# A minibinder against a Dermabacter zinc-ribbon protein

A tryptophan on a short helix is the landmark of this site on a zinc-ribbon domain-containing protein from Dermabacter. All three helices of the starting design, a 69-residue minibinder, lean against it. The structures and outcomes described here are computed predictions, not measurements, and real binding may differ.

Target sequence: MTPEISSQWHPTKNGNLRLADVSPESRRMVWWRDPVCGHEFQATPRERDKYERWRYPVCHTILDSLAYHYPEVAEEWSPDNPLSSWEIRPNTSQLAEPPLWVCKNDPAHVWRAMPAARVNGS

Starting binder: SRRLRRRLRQLRRLLAELTDPILRRLWERDRATDPNVAPLSFEEFARHARRVVQHDIREVERAIRREAQ

That tryptophan, target W86, is surrounded by binder L14, L18, I22, L26 and V53. The binder's second helix also meets target T61 and E87, and the following loop lies across target H39, F41 and P57. The third helix runs from target C37 and V58 past I62 to Y68. Each mutant is compared with the parent sequence, meaning the best design up to that point.

## The first and third helices

The D56S mutant should bind the target about as well as the parent sequence. Binder D56, on the third helix, rests against target Y68 and hydrogen-bonds to it, and serine does both in its place. The tyrosine seems content with a small polar partner, charged or not. The parent sequence keeps D56.

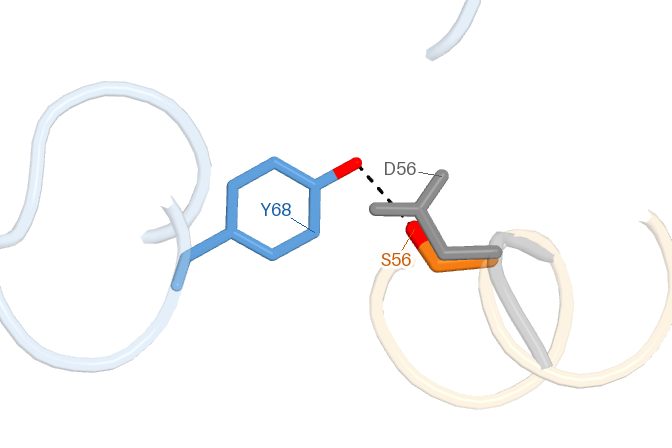
Binder D56S beside target Y68, with the old binder laid onto the new pose, the old side chain in gray, the new one in orange and the target in blue. Throughout, dashed lines are the polar contacts of just the one model drawn; only those that persist from model to model count as bonds in the text.

Introduced into this binder, L18I/H55W is predicted to impair binding. In the loop after the first helix, isoleucine still touches target W86 as leucine did. On the third helix, H55 lay against target V36, whereas tryptophan leaves it and only grazes target R55. Binder R7 and L14 pick up contacts with target Y68. The indole may be too large to settle beside V36, although either substitution could be responsible, and neither is kept.

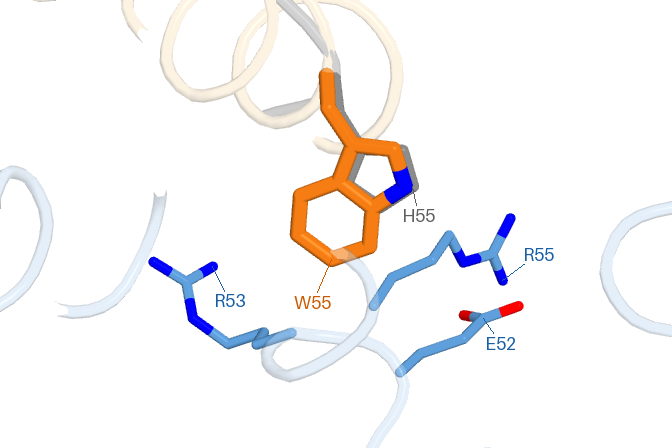
Binder H55W, overlaid in the new pose, with target E52, R53 and R55.

For L14F/A49L, the predicted verdict is weaker binding. L14, on the first helix, sat among target A67, P71 and W86, and phenylalanine trades these for Y68. On the third helix, leucine at 49 reaches target L63 as well as I62. The binder shifts, gaining a salt bridge from its R29 to target E87 but pulling its R13, L18 and I22 away from target E75, W86 and S84, respectively. I read this as more bulk than the interface can accommodate, and the pair is dropped.

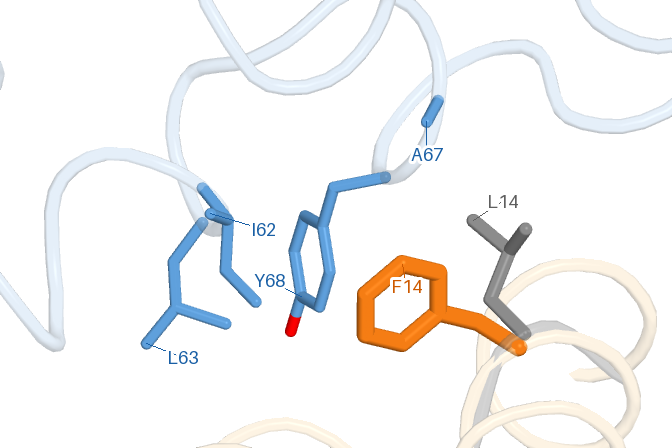
Binder L14F, overlaid in the new pose, with target I62, L63, A67 and Y68.

R13N/H55L comes with an expected loss of affinity. Binder R13, on the first helix, lay against target E75, and H55 against target V36, but neither replacement holds a lasting contact. Asparagine is probably too short to reach the glutamate, and leucine fails to engage the valine despite being hydrophobic. Binder L14 gains target Y68. The two substitutions cannot be weighed separately, and the parent sequence stands.

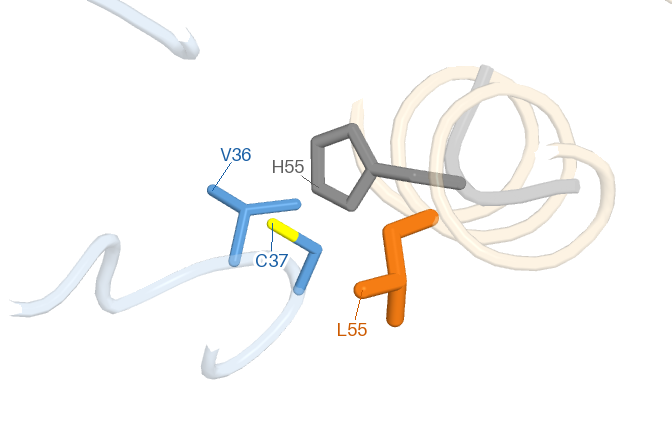
Binder H55L next to target V36 and C37.

## The loop over the target strand

With N36A, the binder likely ranks above the parent sequence. This position lies in the loop after the second helix, against target F41 and P57. Alanine keeps both contacts, and its backbone now hydrogen-bonds to target H39. Nearby, binder H48 gains target G38, while farther off binder R13 loses its packing against target E75. A small nonpolar side chain plausibly lets the loop sit more snugly on the strand, with no amide to strip of water. N36A is carried forward.

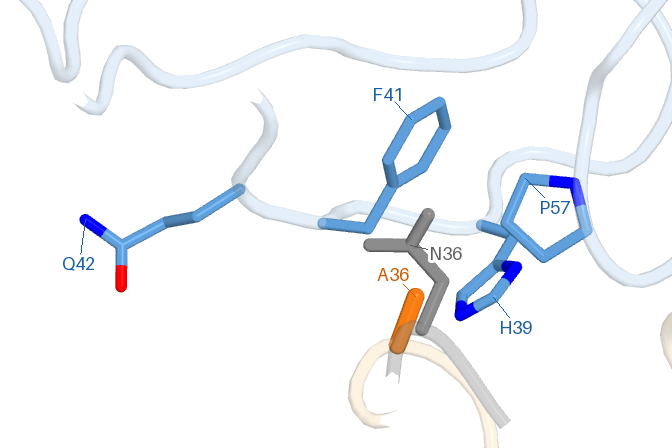
Binder N36A among target H39, F41, Q42 and P57.

## Around target W86, T61 and I62

Next to this new parent sequence, R13N/L18I is predicted to bind far worse. Binder R13 makes a salt bridge to target E75 in this background, and asparagine loses touch with the target altogether. Binder L18 spans target I62 and W86, whereas isoleucine reaches only W86. Binder L26, H48 and V52 also let go of target T61, G38 and C59, respectively. Each substitution has now appeared in two unfavorable pairs, which makes both suspect without isolating either. Neither is retained.

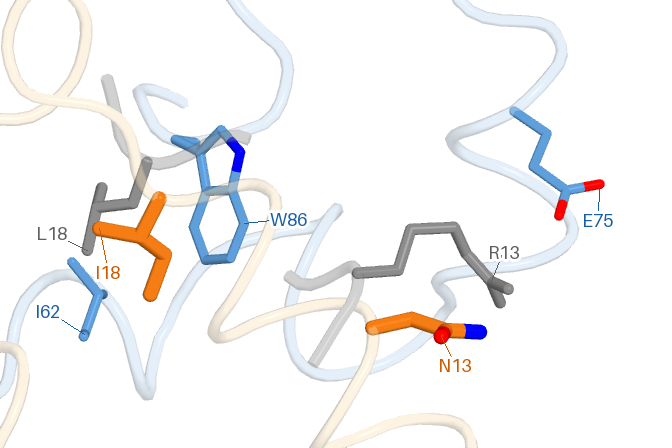
Binder L18I and R13N with target I62, E75 and W86.

The D30P mutant should bind much less avidly than the parent sequence. D30, on the second helix, hydrogen-bonds to target T61, which proline merely brushes. Proline also lacks the backbone amide hydrogen that a helix normally uses. A disturbed helix could explain why binder L26, A36 and V52 lose target T61, F41 and I62, respectively. The aspartate stays.

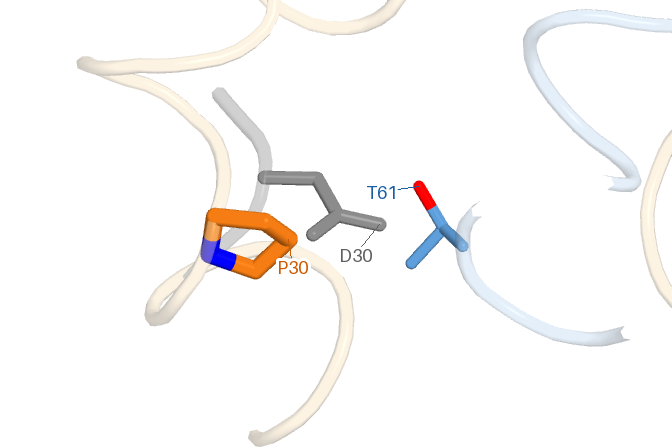
Binder D30P opposite target T61.

Putting A49E into the binder is expected to impair binding. The alanine methyl sat against target I62, and glutamate replaces that packing with a hydrogen bond to the I62 backbone. The binder moves: its V52 gains target Y68, but L26 leaves target W86, and A36 loses both target F41 and the hydrogen bond to H39. The earlier mutant containing A49L also shifted, so space here is probably tight. A49 remains.

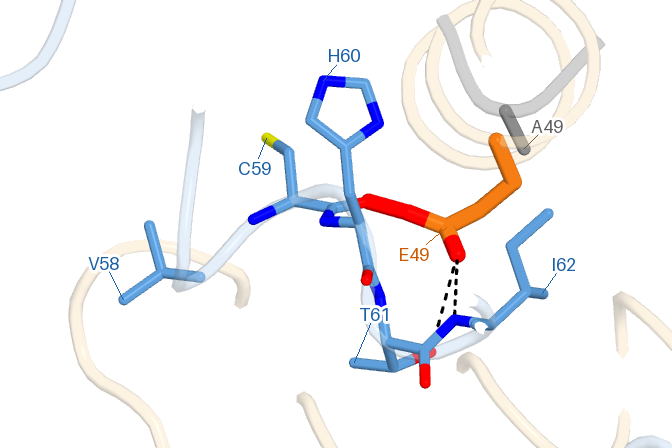
Binder A49E beside target V58, C59, H60, T61 and I62.

The computed verdict on D30T/F45T is that binding worsens. Threonine at 30 touches target P57 and gives up the hydrogen bond to T61. On the third helix, threonine at 45 keeps the contact that phenylalanine had with target V58 and adds Y56. Binder L26 slides from target T61 to V58 and I62, and the hydrogen bonds from binder R29 to target E87 and from A36 to target H39 disappear. Both replacements of D30 have lost the T61 bond, which suggests that it matters, though removing the phenylalanine ring may also cost something. The pair is set aside.

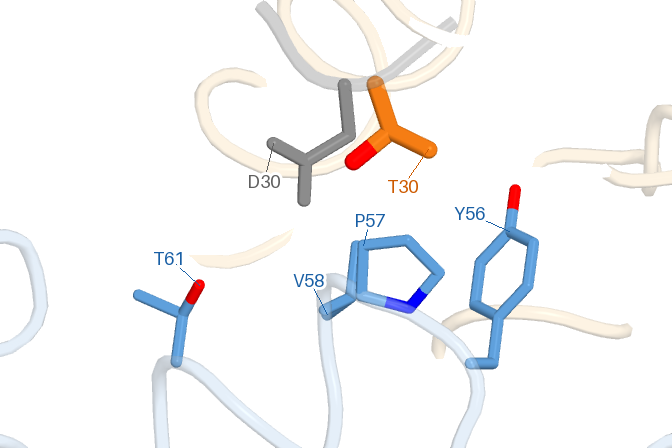
Binder D30T with target Y56, P57, V58 and T61.

## The surface around target H39

H48Y/D56S registers as a predicted gain in affinity. On the third helix, tyrosine covers the same target residues as histidine did, C37, G38, H39 and V58, but without the hydrogen bond to the C37 backbone. Serine at 56 keeps the hydrogen bond to target Y68. Since D56S alone was neutral in the starting design, H48Y is the likelier source of the gain. The contacts alone do not explain it, though a larger, less polar ring may cover this patch better. Both substitutions join N36A in the parent sequence.

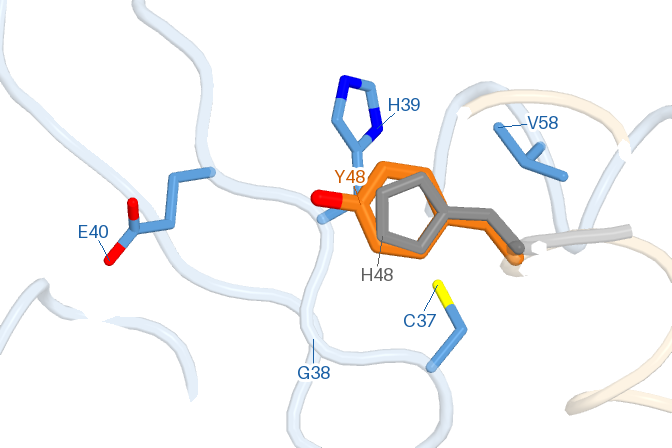
Binder H48Y against target C37, G38, H39, E40 and V58.

With A36W, the binder likely falls below the parent sequence. Tryptophan preserves the backbone hydrogen bond to target H39 and the contacts with F41 and P57. It also reaches target A43, E47 and W54 and hydrogen-bonds to the Q42 backbone. Nothing in that larger footprint accounts for the decline, though fitting an indole here may strain the loop. Alanine, the smallest residue tried at 36, stays.

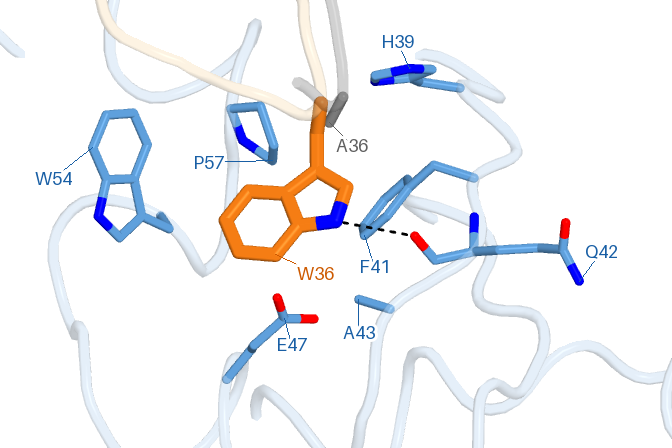
Binder A36W with target H39, F41, Q42, A43, E47, W54 and P57.

Compared with the parent sequence, Y48N is modelled to bind worse. Asparagine still touches target H39 and forms a hydrogen bond to it, but abandons C37, G38 and V58, while binder A36 loses target F41. Covering the patch appears to be worth more than a polar bond to one part of it, and Y48 is retained.

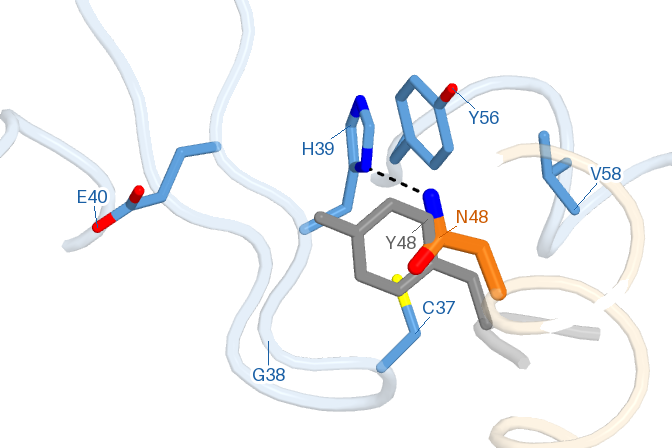
Binder Y48N with target C37, G38, H39, E40, Y56 and V58.

## The periphery and the flank at target P71

The R47V mutant should bind much as the parent sequence does. Although it neighbors Y48 on the third helix, position 47 makes no persistent contact with the target as either arginine or valine, which presumably explains the indifference. The substitution is not carried forward.

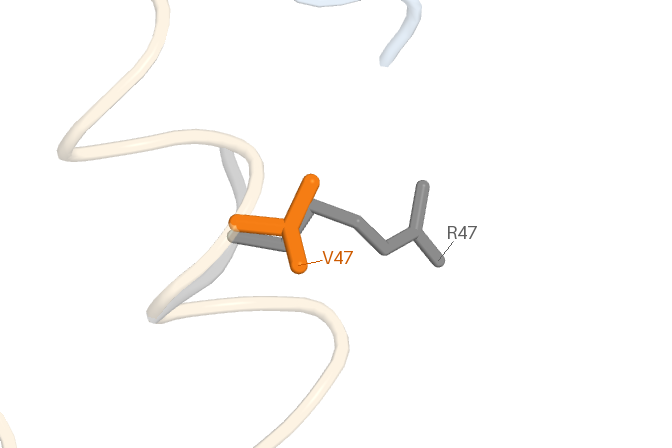
Binder R47V, with no target residue near enough to be drawn.

Once in the binder, R6E/L14Y is predicted to impair binding severely. R6, on the first helix, had no stable partner, but glutamate puts a negative charge close to target E72. Binder L14 now nestles among target Y68, P71 and W86, and tyrosine loses Y68 while adding a hydrogen bond to the P71 backbone. Charge repulsion and an ill-fitting ring could each contribute. Both aromatics tried at 14 came in unfavorable pairs, but neither was tested alone. The parent sequence is unchanged.

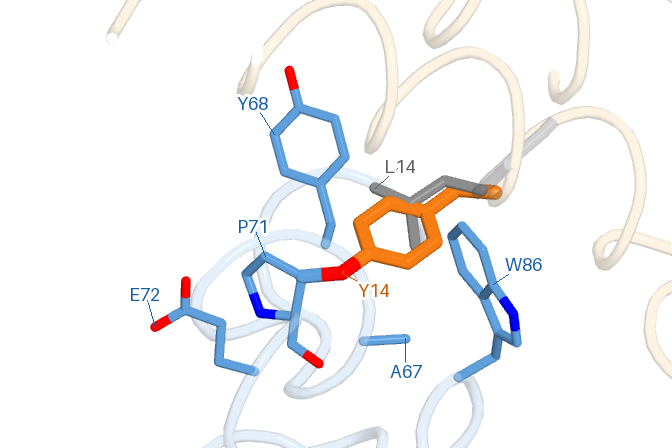
Binder L14Y among target A67, Y68, P71, E72 and W86.

## Around target V58

For V37Y, the prediction is poorer binding. This loop valine only skims target P57, while tyrosine lies against target V58 and hydrogen-bonds to its backbone. Binder R7 also gains a hydrogen bond to the backbone of target Y68, but A36 comes off target P57. The ring may win its own contacts by unseating its neighbor, and V37 stays.

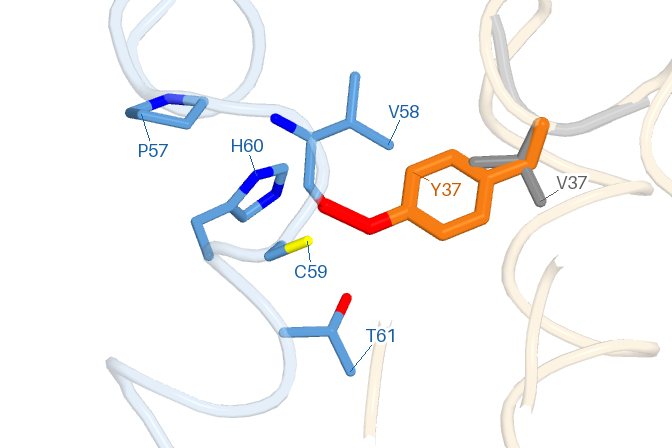
Binder V37Y beside target P57, V58, C59, H60 and T61.

Y48L looks to leave predicted affinity about where it is. Leucine holds target C37, H39 and V58, missing only G38, and binder V52 gains target C37. Taken with the histidine and asparagine results, this suggests that position 48 benefits from nonpolar bulk and does not require an aromatic ring. The parent sequence keeps its tyrosine.

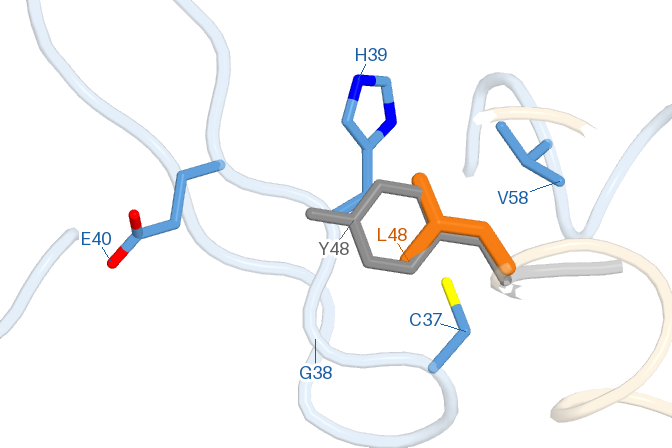
Binder Y48L against target C37, G38, H39, E40 and V58.

## The whole interface

The best design overall is N36A/H48Y/D56S. It is predicted to bind far better than the starting design, and its interface is modelled with confidence.

Final binder: SRRLRRRLRQLRRLLAELTDPILRRLWERDRATDPAVAPLSFEEFARYARRVVQHSIREVERAIRREAQ

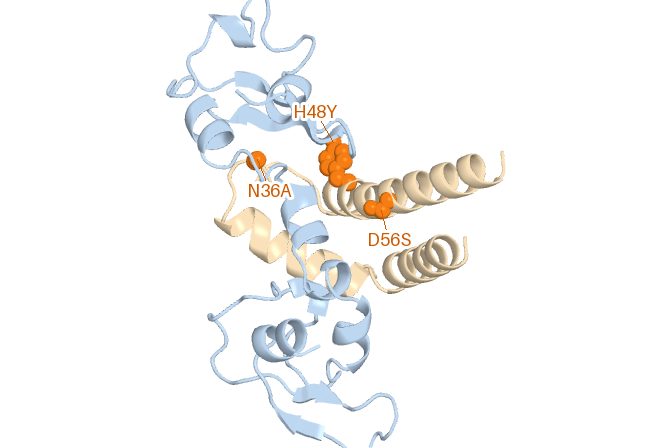
The final complex, with the target in pale blue, the binder in pale orange and the side chains changed by N36A/H48Y/D56S as orange spheres.

The predictions favor an aliphatic center, with binder L14, L18, I22 and L26 around target W86, and a small A49 and V52 against target I62. At the target strand they favor a small residue at binder 36, whose backbone can bond to target H39, and a substantial, largely nonpolar one at 48, either tyrosine or leucine. Around these, the favored design keeps salt bridges from binder R13 and R25 to target E75 and E87, a hydrogen bond from D30 to target T61, and H55 against target V36. Either serine or aspartate at 56 serves target Y68.

The predictions disfavor proline at binder 30, asparagine at 48, glutamate at 49 and large aromatics at 36 or 37, even when these aromatics add contacts. Less certainly, because the evidence comes from paired substitutions, they also argue against rings at binder 14, isoleucine at 18, shortening R13, replacing H55, and placing an acid near target E72.